The target is elongation of very long chain fatty acids protein 4-like from Cynipoidea, shown here as a sequence that may be only one domain of the protein: MGLTETYNYYYHEVADPRVKNWPLMGDPWPTLLIIASYLYFVFQYGPQFMKNRPAYELKTFIQFYNLFQVFANAYIVSEFLAVYPDATALRCVTSDPSWNPDAVRALKACYCVTLLKIVDLIETGLFVLRKKKNQISFLHVYHHISTLHFSLALTRYYGGGMAVLYPALNCAVHVTMYSYYFLSSIEGIKEVVHPIKRYITMIQMVQFIFMMLHTLVSLKPSCNFPKLPPCLLFGNLLFNFYLFYNFYKKAYSDPKKTKKGLRDSI

The binder is a nanobody, numbered sequentially along the chain, and its starting sequence is: QVQLVESGGGLVQAGGSLRLSCAASGSTFSLLNVGWYRQAPGKQRELVAAISGLGGTGYADSVKGRFTLSRDNAKNTVYLQMNSLKPEDTAVYYCNVLDRDDYWGQGTQVTVSS

A model of the two together, with the target as the first chain:
Amino acid sequence: MGLTETYNYYYHEVADPRVKNWPLMGDPWPTLLIIASYLYFVFQYGPQFMKNRPAYELKTFIQFYNLFQVFANAYIVSEFLAVYPDATALRCVTSDPSWNPDAVRALKACYCVTLLKIVDLIETGLFVLRKKKNQISFLHVYHHISTLHFSLALTRYYGGGMAVLYPALNCAVHVTMYSYYFLSSIEGIKEVVHPIKRYITMIQMVQFIFMMLHTLVSLKPSCNFPKLPPCLLFGNLLFNFYLFYNFYKKAYSDPKKTKKGLRDSI
Amino acid sequence: QVQLVESGGGLVQAGGSLRLSCAASGSTFSLLNVGWYRQAPGKQRELVAAISGLGGTGYADSVKGRFTLSRDNAKNTVYLQMNSLKPEDTAVYYCNVLDRDDYWGQGTQVTVSS
């Protein structure tokens, strides 16, 4: 095959035709532009723009952003539970490629996850505008970009079946995480919830372990699921776990530094 | 521009079974999403069953429980097992890349006699 035929085969013909006309799903260029613009703003334009400016406060916007994240993630969890109510996604089930209502409902939830992962990129922009340069770590940027890529792959190729456990669990953890961030922004409540901070990071690490165990279900010979995608996902989950573990160790095992929770950076 | 070729049609009595085959005529087939369609005389072509490159299946309500899709990527072939056939299933059956509007094959005639 030539380059054009290879591109058309893997990007268009193999992809789920149901999402072909949905925004961002038909062409790679809008998403690539979003990622390129994100990186350019975070590492080049944003720091230069803020060089001679005082940090923006943005407290009210951040509170609304966190509250929006709570409800958006909760909505997505509820949609996945509506289609897979008896933990059926824990078993080896494949997606329905037809236009059956439940199949389309699960696919739309996957698409909402992709949109929400783009919204997640705003968080890094807020760190730039608030001059929180130390919050913009390799862990932070890699995690956001890699989860966006895997959410796109999910929606375009694997939207439904057992694969929905990954975004469902991630969104459930995000409900907890953004609820904490919202409550910790309220005077009088911040001190009450502060002891929970390290457990928010622990829940995120437990999430990666559970997801890795789930990929092992898809790798069983009795499971009729292609084996390359779960292998790639396992590798990415392991790398994210490694980065989070190193952050956790550094943040909560070094008594000389003021503890900065991963919660403040995510 | 993968061309898919249908085979396995024929005449069968009500309650009988047939297995249709959908084979790629080119070198690229794995991971393709494939739909089986049927067109009865005087009616529009309708999707009856779909199988993804990952092996996930979906069926029209009129054929659920009677038709079963499977795929053999080693042979580049998708099979439609049709059981408990009814006279209403009489049609020309086509396979194509799912939701593709062109490159239709000749189809294979299925006739279910009462």

Every structure here is a computed model, and whether a change strengthens or weakens binding is likewise a computer prediction that no experiment has checked.

The first step makes p.Leu32Asp/p.Gly56Asn in the starting design, one mutation in CDR1 and one in CDR2. The pair is predicted to be strongly harmful, so the starting design remains the running best. There, binder Leu32 rests against target Glu13, while Gly56 lies loosely beside target Thr94, Ser95 and Pro97. The variant yields no pose reliable enough to show new contacts. Asp32 would put a negative charge near the negative Glu13, a likely problem, but the two mutations are not separated.

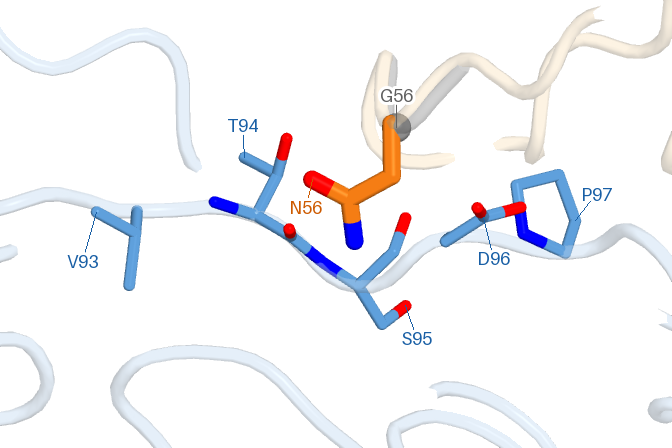
Close-up of p.Gly56Asn, with the variant laid onto the earlier design's pose: old side chain gray, new one orange, and target residues, including Thr94, Ser95 and Pro97, blue. Each close-up shows one of several predicted models, with close polar atoms joined by dashes; the text counts only contacts that most of the models share.

The next step tries p.Gly58Ala, also in CDR2, on the starting design. Predicted binding is weaker, and the running best is unchanged. Gly58 sits lightly against target Asp96, Pro97, Ser98 and Asn100; Ala58 instead makes a firmer contact with Pro97. That gain does not explain the loss, though even a methyl group may be too much in so close a spot.

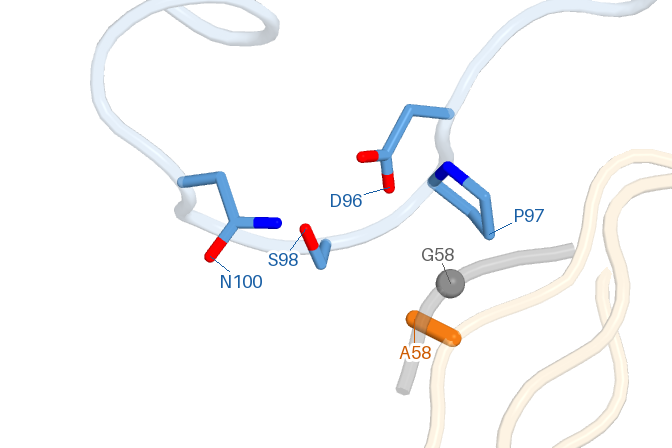
Close-up of p.Gly58Ala with target residues Asp96, Pro97, Ser98 and Asn100.

Now p.Phe29Pro/p.Leu98Asp changes CDR1 and CDR3 of the starting design together. This is predicted to be severely damaging, and the design is not carried forward. Phe29 makes only light contact with target Tyr9, whereas Leu98 nestles against target Pro17 and Pro97. The model settles on no dependable arrangement for the variant. A charged Asp is probably a poor replacement for a greasy Leu beside two prolines, but Pro29 may contribute too.

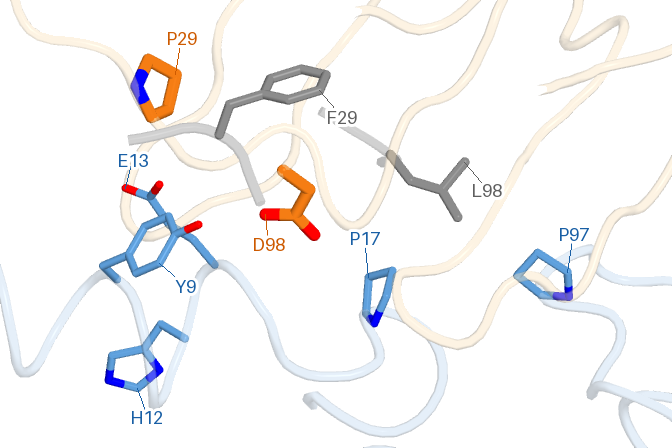
Close-up of p.Phe29Pro/p.Leu98Asp, laid onto the earlier design's pose, with target residues Tyr9, Glu13, Pro17 and Pro97.

Position 32 returns with p.Leu32Phe, alone, on the starting design. It is predicted to be harmful, so the running best stays put. Phe32 keeps the contact with target Glu13, and elsewhere the backbone of binder Thr57 gains a hydrogen bond with the backbone of target Ser95. Nothing in these contacts accounts for the weaker prediction.

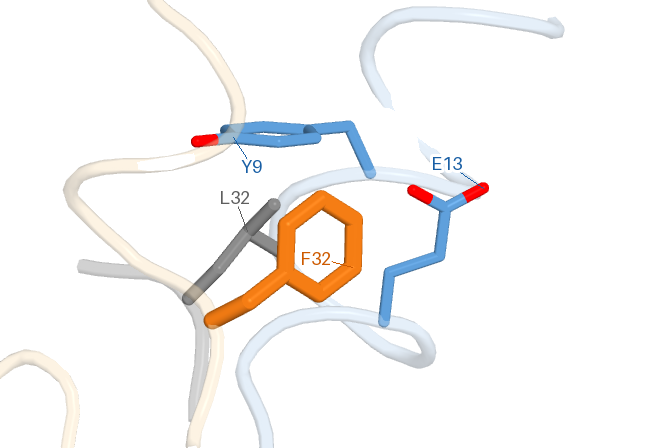
Close-up of p.Leu32Phe with target residues Tyr9 and Glu13.

Two CDR2 glycines change at once in p.Gly56Arg/p.Gly58Tyr, again from the starting design. Predicted binding is much weaker, and the pair is dropped. Both glycines lie lightly along the target's Thr94 to Asn100 stretch, and the variant's own placement there is too uncertain to read. Two large side chains probably crowd a surface that the glycines only skim, though the step cannot say which matters more.

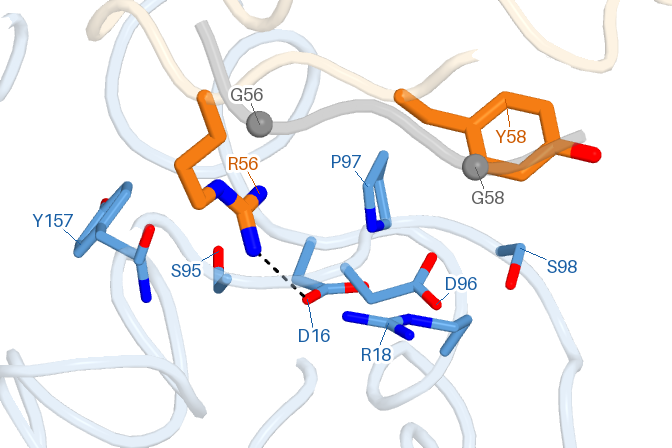
Close-up of p.Gly56Arg/p.Gly58Tyr with target residues including Ser95, Asp96, Pro97 and Tyr157.

The following step is p.Leu54Phe, in CDR2 of the starting design. It is predicted to be advantageous, and the Phe54 design becomes the running best. Leu54 packs against target Tyr158 and Pro226, and Phe54 keeps both partners. The likely benefit is a larger, aromatic surface against a tyrosine and a proline.

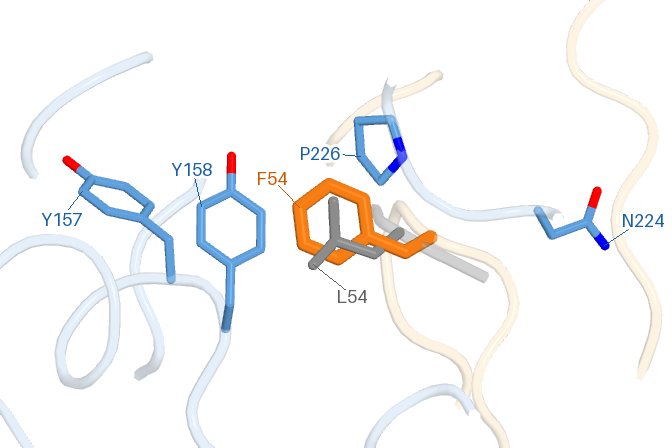
Close-up of p.Leu54Phe with target residues Tyr157, Tyr158, Asn224 and Pro226.

On this new background comes p.Gly56Ser, a small change in CDR2. The prediction is strongly damaging, and Gly56 is retained. The glycine lies loosely by target Thr94, Ser95 and Pro97; with serine, the model no longer commits to a binding pose. Since serine is small and uncharged, lack of room seems a likelier explanation than charge.

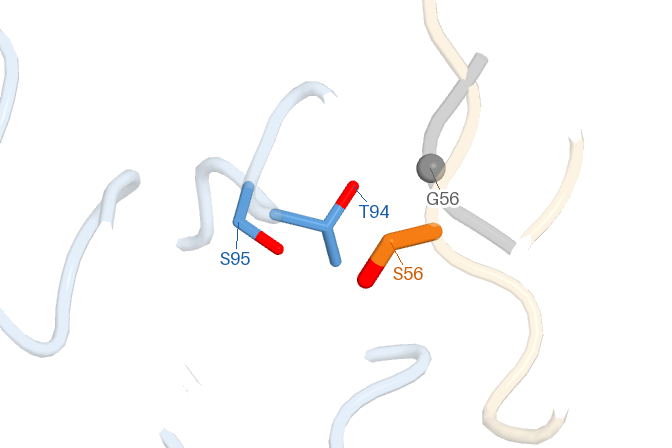
Close-up of p.Gly56Ser with target residues Thr94 and Ser95.

Next, p.Thr28Ile/p.Leu98Ile alters CDR1 and CDR3 of the Phe54 design. Predicted binding is weaker, leaving the running best as it was. Thr28 packs on target Tyr9 and also hydrogen-bonds to it through its backbone; Ile28 packs on Met1 and Tyr9 without that bond. Ile98 holds on to Pro17 but loses Pro97. Elsewhere, binder Leu31 gains Tyr9, and Asp99 exchanges a hydrogen bond to target Trp99 for a salt bridge with Lys20. The lost contacts may outweigh the gains, but the share of each mutation is unknown.

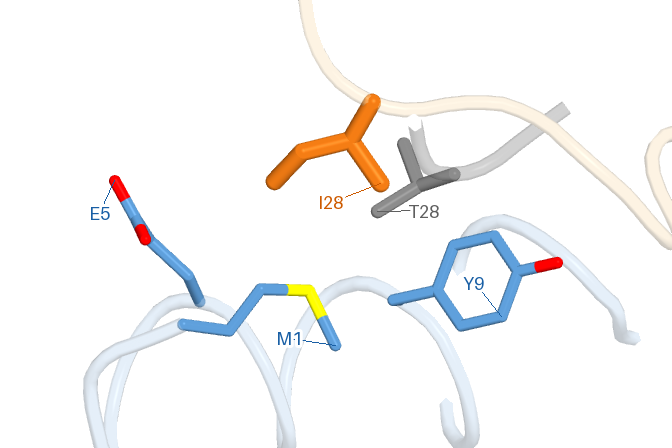
Close-up of p.Thr28Ile, with the old binder laid onto the new pose, and target residues Met1, Glu5 and Tyr9.

CDR2 changes twice in p.Ser52Lys/p.Tyr59His, made on the Phe54 design. The pair is predicted to be highly harmful and goes no further. Ser52 packs on target Pro97, and Tyr59 hydrogen-bonds to Asn100 through its backbone. For the variant, no trustworthy set of contacts emerges. A long, charged lysine is probably a poor match for Pro97, but the histidine's part remains open.

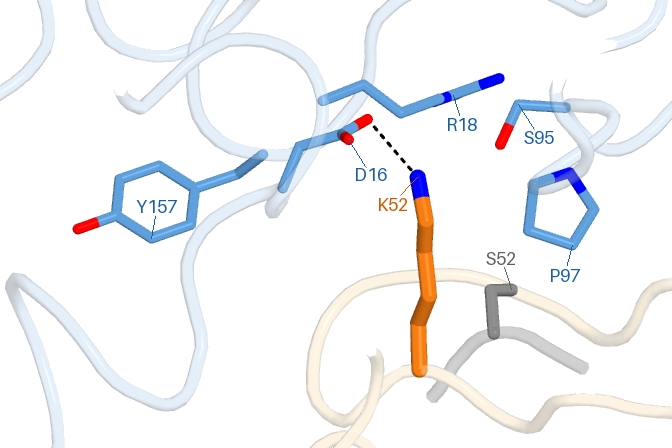
Close-up of p.Ser52Lys with target residues including Arg18, Ser95, Pro97 and Tyr157.

The combination p.Leu32Ser/p.Gly58Ala follows, still on the Phe54 design. Predicted binding is much weaker, so neither mutation is kept. Leu32 packs on target Tyr9 and Glu13, while Ser32 only grazes Glu13. Ala58 again settles on Pro97, Phe29 gains Tyr9, and Phe54 gains Tyr157. The smaller, more polar Ser32 probably gives up useful packing, yet Ala58 may also weigh on the result, as it does alone in the starting design.

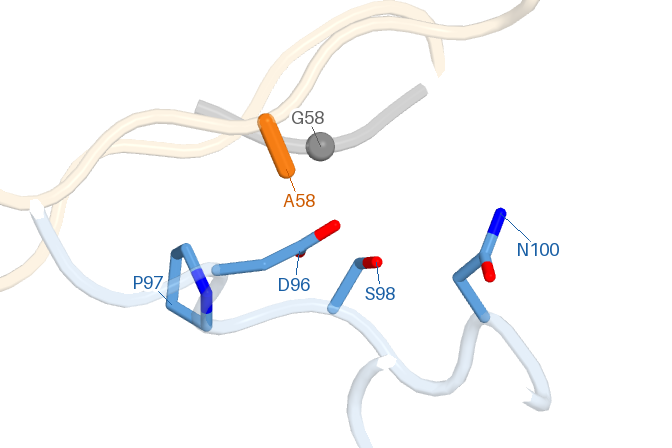
Close-up of p.Gly58Ala with target residues Asp96, Pro97, Ser98 and Asn100.

From the same running best, p.Asn33Glu/p.Asp99Leu changes CDR1 and CDR3. It is predicted to be severely harmful, and Asn33 and Asp99 stay. Asn33 lies close to target Val14, Ala15 and Pro17, while Asp99 packs on Pro17 and hydrogen-bonds to Trp99. The variant's interface cannot be modelled with confidence. A leucine side chain cannot hydrogen-bond, which may explain part of the loss; the effect of Glu33 is not isolated.

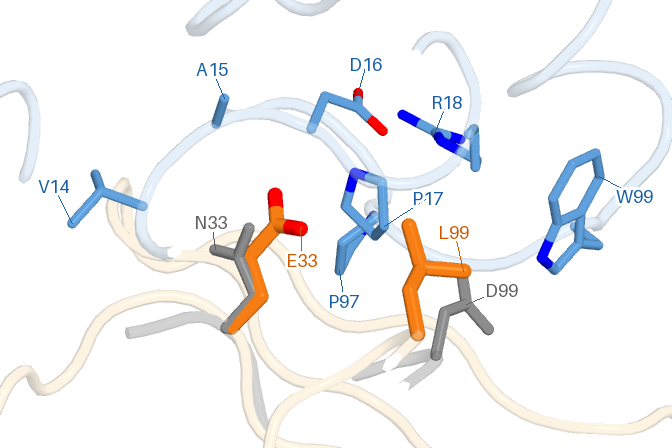
Close-up of p.Asn33Glu/p.Asp99Leu, laid onto the earlier design's pose, with target residues including Val14, Ala15, Pro17 and Trp99.

Another CDR2 pair, p.Ile51Val/p.Gly56Asp, is tested on the Phe54 design. Its predicted effect is strongly damaging, and the running best holds. Ile51 lightly touches target Pro97, and Gly56 lies beside Thr94, Ser95 and Pro97. What replaces these contacts is unclear, because the computed pose is unreliable. Valine is only slightly smaller than isoleucine, so Asp56 is the likelier culprit, though this pair cannot prove it.

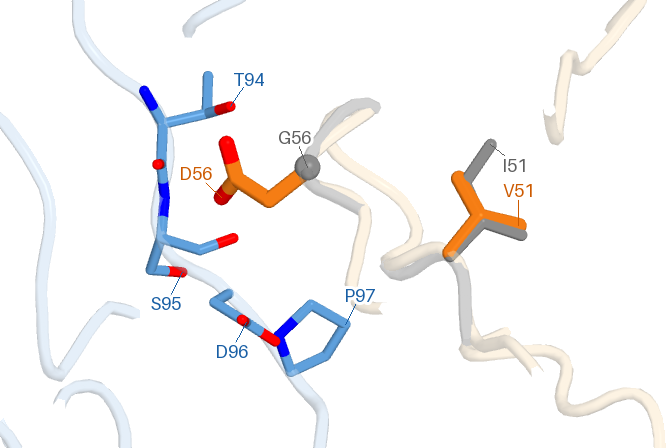
Close-up of p.Ile51Val/p.Gly56Asp, laid onto the earlier design's pose, with target residues Thr94, Ser95, Asp96 and Pro97.

CDR1 then takes p.Phe29Leu/p.Leu32Tyr in the Phe54 design. The pair is predicted to be helpful, and the design with Leu29, Tyr32 and Phe54 becomes the running best. Tyr32 keeps the packing on target Tyr9 and Glu13 and adds a hydrogen bond to Glu13, whereas Leu29 has no lasting contact. Binder Leu31 gains Tyr9, and Leu47 and Leu98 gain Trp99, while Asp99 loses its hydrogen bond to Trp99. Tyrosine's mix of ring and hydroxyl plausibly suits this spot, but the two mutations share the result.

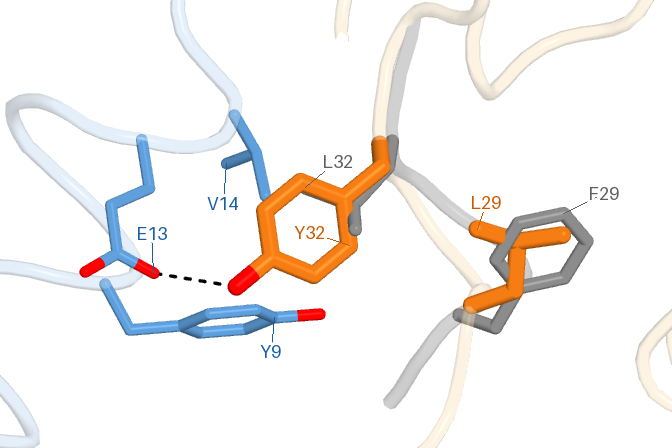
Close-up of p.Phe29Leu/p.Leu32Tyr with target residues Tyr9, Glu13 and Val14.

On that design, p.Tyr32Phe/p.Ser52Trp revisits CDR1 and CDR2. Predicted binding is far weaker, and both original residues remain. Tyr32 packs on target Tyr9 and Glu13 and hydrogen-bonds to Glu13; Ser52 packs on Pro97. The model offers no firm replacement for either. Phenylalanine lacks the hydroxyl and tryptophan is far bulkier than serine, so either could be to blame.

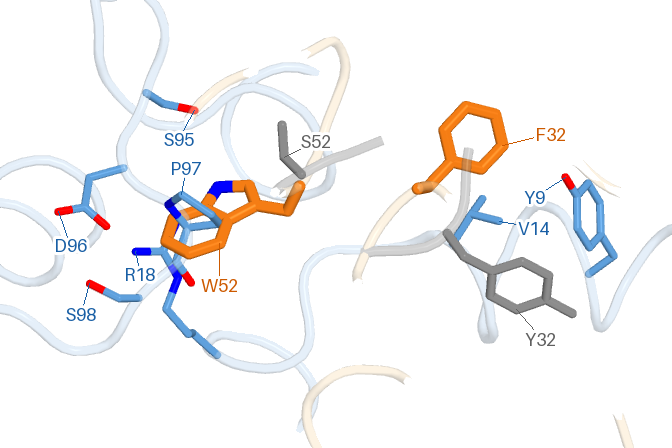
Close-up of p.Tyr32Phe/p.Ser52Trp, laid onto the earlier design's pose, with target residues including Tyr9, Val14, Ser95 and Pro97.

The same two loops change in p.Tyr32Ser/p.Gly53Ala. This pair is predicted to be advantageous, and the design with Leu29, Ser32, Ala53 and Phe54 becomes the running best. Ser32 gives up Tyr32's hydrogen bond and its contact with target Tyr9, but packs on Glu13 and Val14. Ala53 packs on Val14, where Gly53 had no steady contact. Leu29 gains Tyr9, Asn33 hydrogen-bonds to the backbone of Glu13, and Phe54 gains Val14, although Leu31 loses both Tyr9 and Val14. The added methyl of Ala53 may help, but credit belongs to the pair.

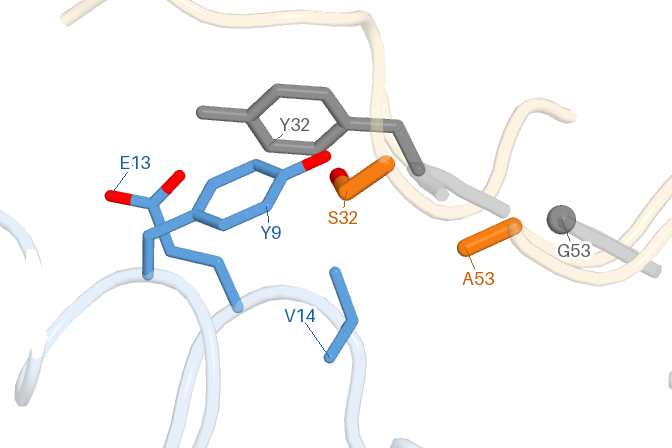
Close-up of p.Tyr32Ser/p.Gly53Ala with target residues Tyr9, Glu13 and Val14.

Now p.Gly56Arg is made alone in this newest design. It is predicted to be strongly harmful, and Gly56 survives again. The glycine still rests lightly near target Thr94, Ser95 and Pro97, and the arginine variant has no well-defined computed pose. Its bulk is the probable obstacle, in keeping with the result for serine.

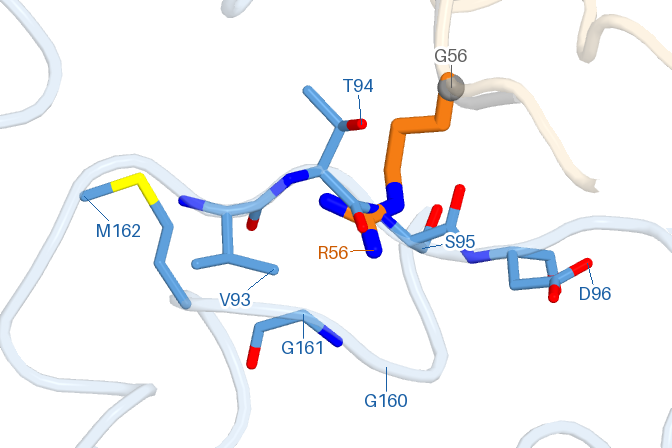
Close-up of p.Gly56Arg, laid onto the earlier design's pose, with target residues including Thr94, Ser95, Asp96 and Gly160.

CDR3 is the site of p.Leu98Asp, a single mutation in the same design. Predicted binding is much weaker, and the running best does not change. Leu98 packs on target Pro17, Pro97 and Trp99; for Asp98 the contacts cannot be resolved. Exchanging a greasy side chain for a charged one probably costs this largely nonpolar contact, and here no second mutation clouds the reading.

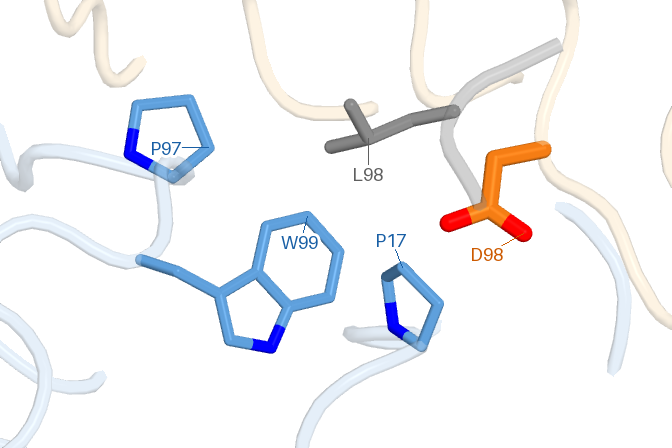
Close-up of p.Leu98Asp, laid onto the earlier design's pose, with target residues Pro17, Pro97 and Trp99.

The overall best is therefore the design carrying p.Phe29Leu/p.Leu32Ser/p.Gly53Ala/p.Leu54Phe relative to the start, and its predicted binding is much stronger than the starting design's: QVQLVESGGGLVQAGGSLRLSCAASGSTLSLSNVGWYRQAPGKQRELVAAISAFGGTGYADSVKGRFTLSRDNAKNTVYLQMNSLKPEDTAVYYCNVLDRDDYWGQGTQVTVSS

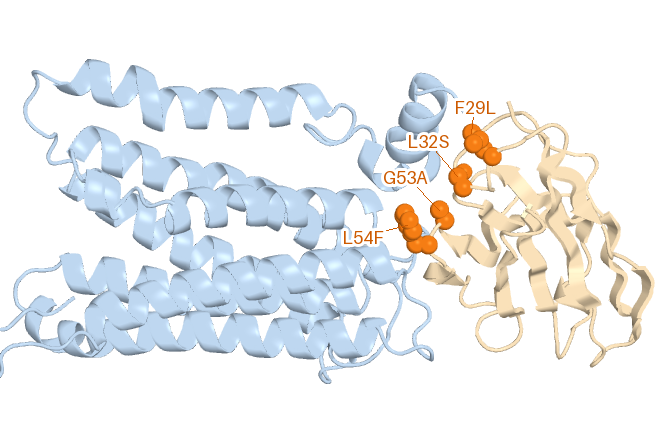
The whole final complex, with the target pale blue, the binder pale orange, and the side chains that differ from the start shown as orange spheres.

For this target, the predictions favor a binder that spreads its contacts over three loops. In CDR1, Leu29, Ser32 and Asn33 meet the stretch from Tyr9 to Ala15, with Asn33 hydrogen-bonding to the target's backbone. Position 32 depends on its surroundings: serine appears in both a weaker and a stronger pair, and phenylalanine brings no predicted gain in either test. An acidic residue near Glu13 looks unwise, though aspartate was tried only in a pair.

In CDR2, position 54 wants a large aromatic side chain against Tyr157, Tyr158 and Pro226; phenylalanine's predicted benefit there is seen on its own. Alanine at 53 looks favorable beside Val14, with the caveat that it arrived together with Ser32. Position 56 is best left as glycine, since serine and arginine each fail alone in the predictions, and Gly58 is also best kept. Ser52 suits its place by Pro97, while lysine and tryptophan there appear only in harmful pairs.

In CDR3, position 98 needs a greasy side chain for Pro17, Pro97 and Trp99. Leucine is the safest choice, aspartate is to be avoided, and isoleucine is doubtful, having been tested only alongside another mutation. Asp99 is worth keeping beside Pro17 and Trp99, although its replacement, too, was tried only in a pair.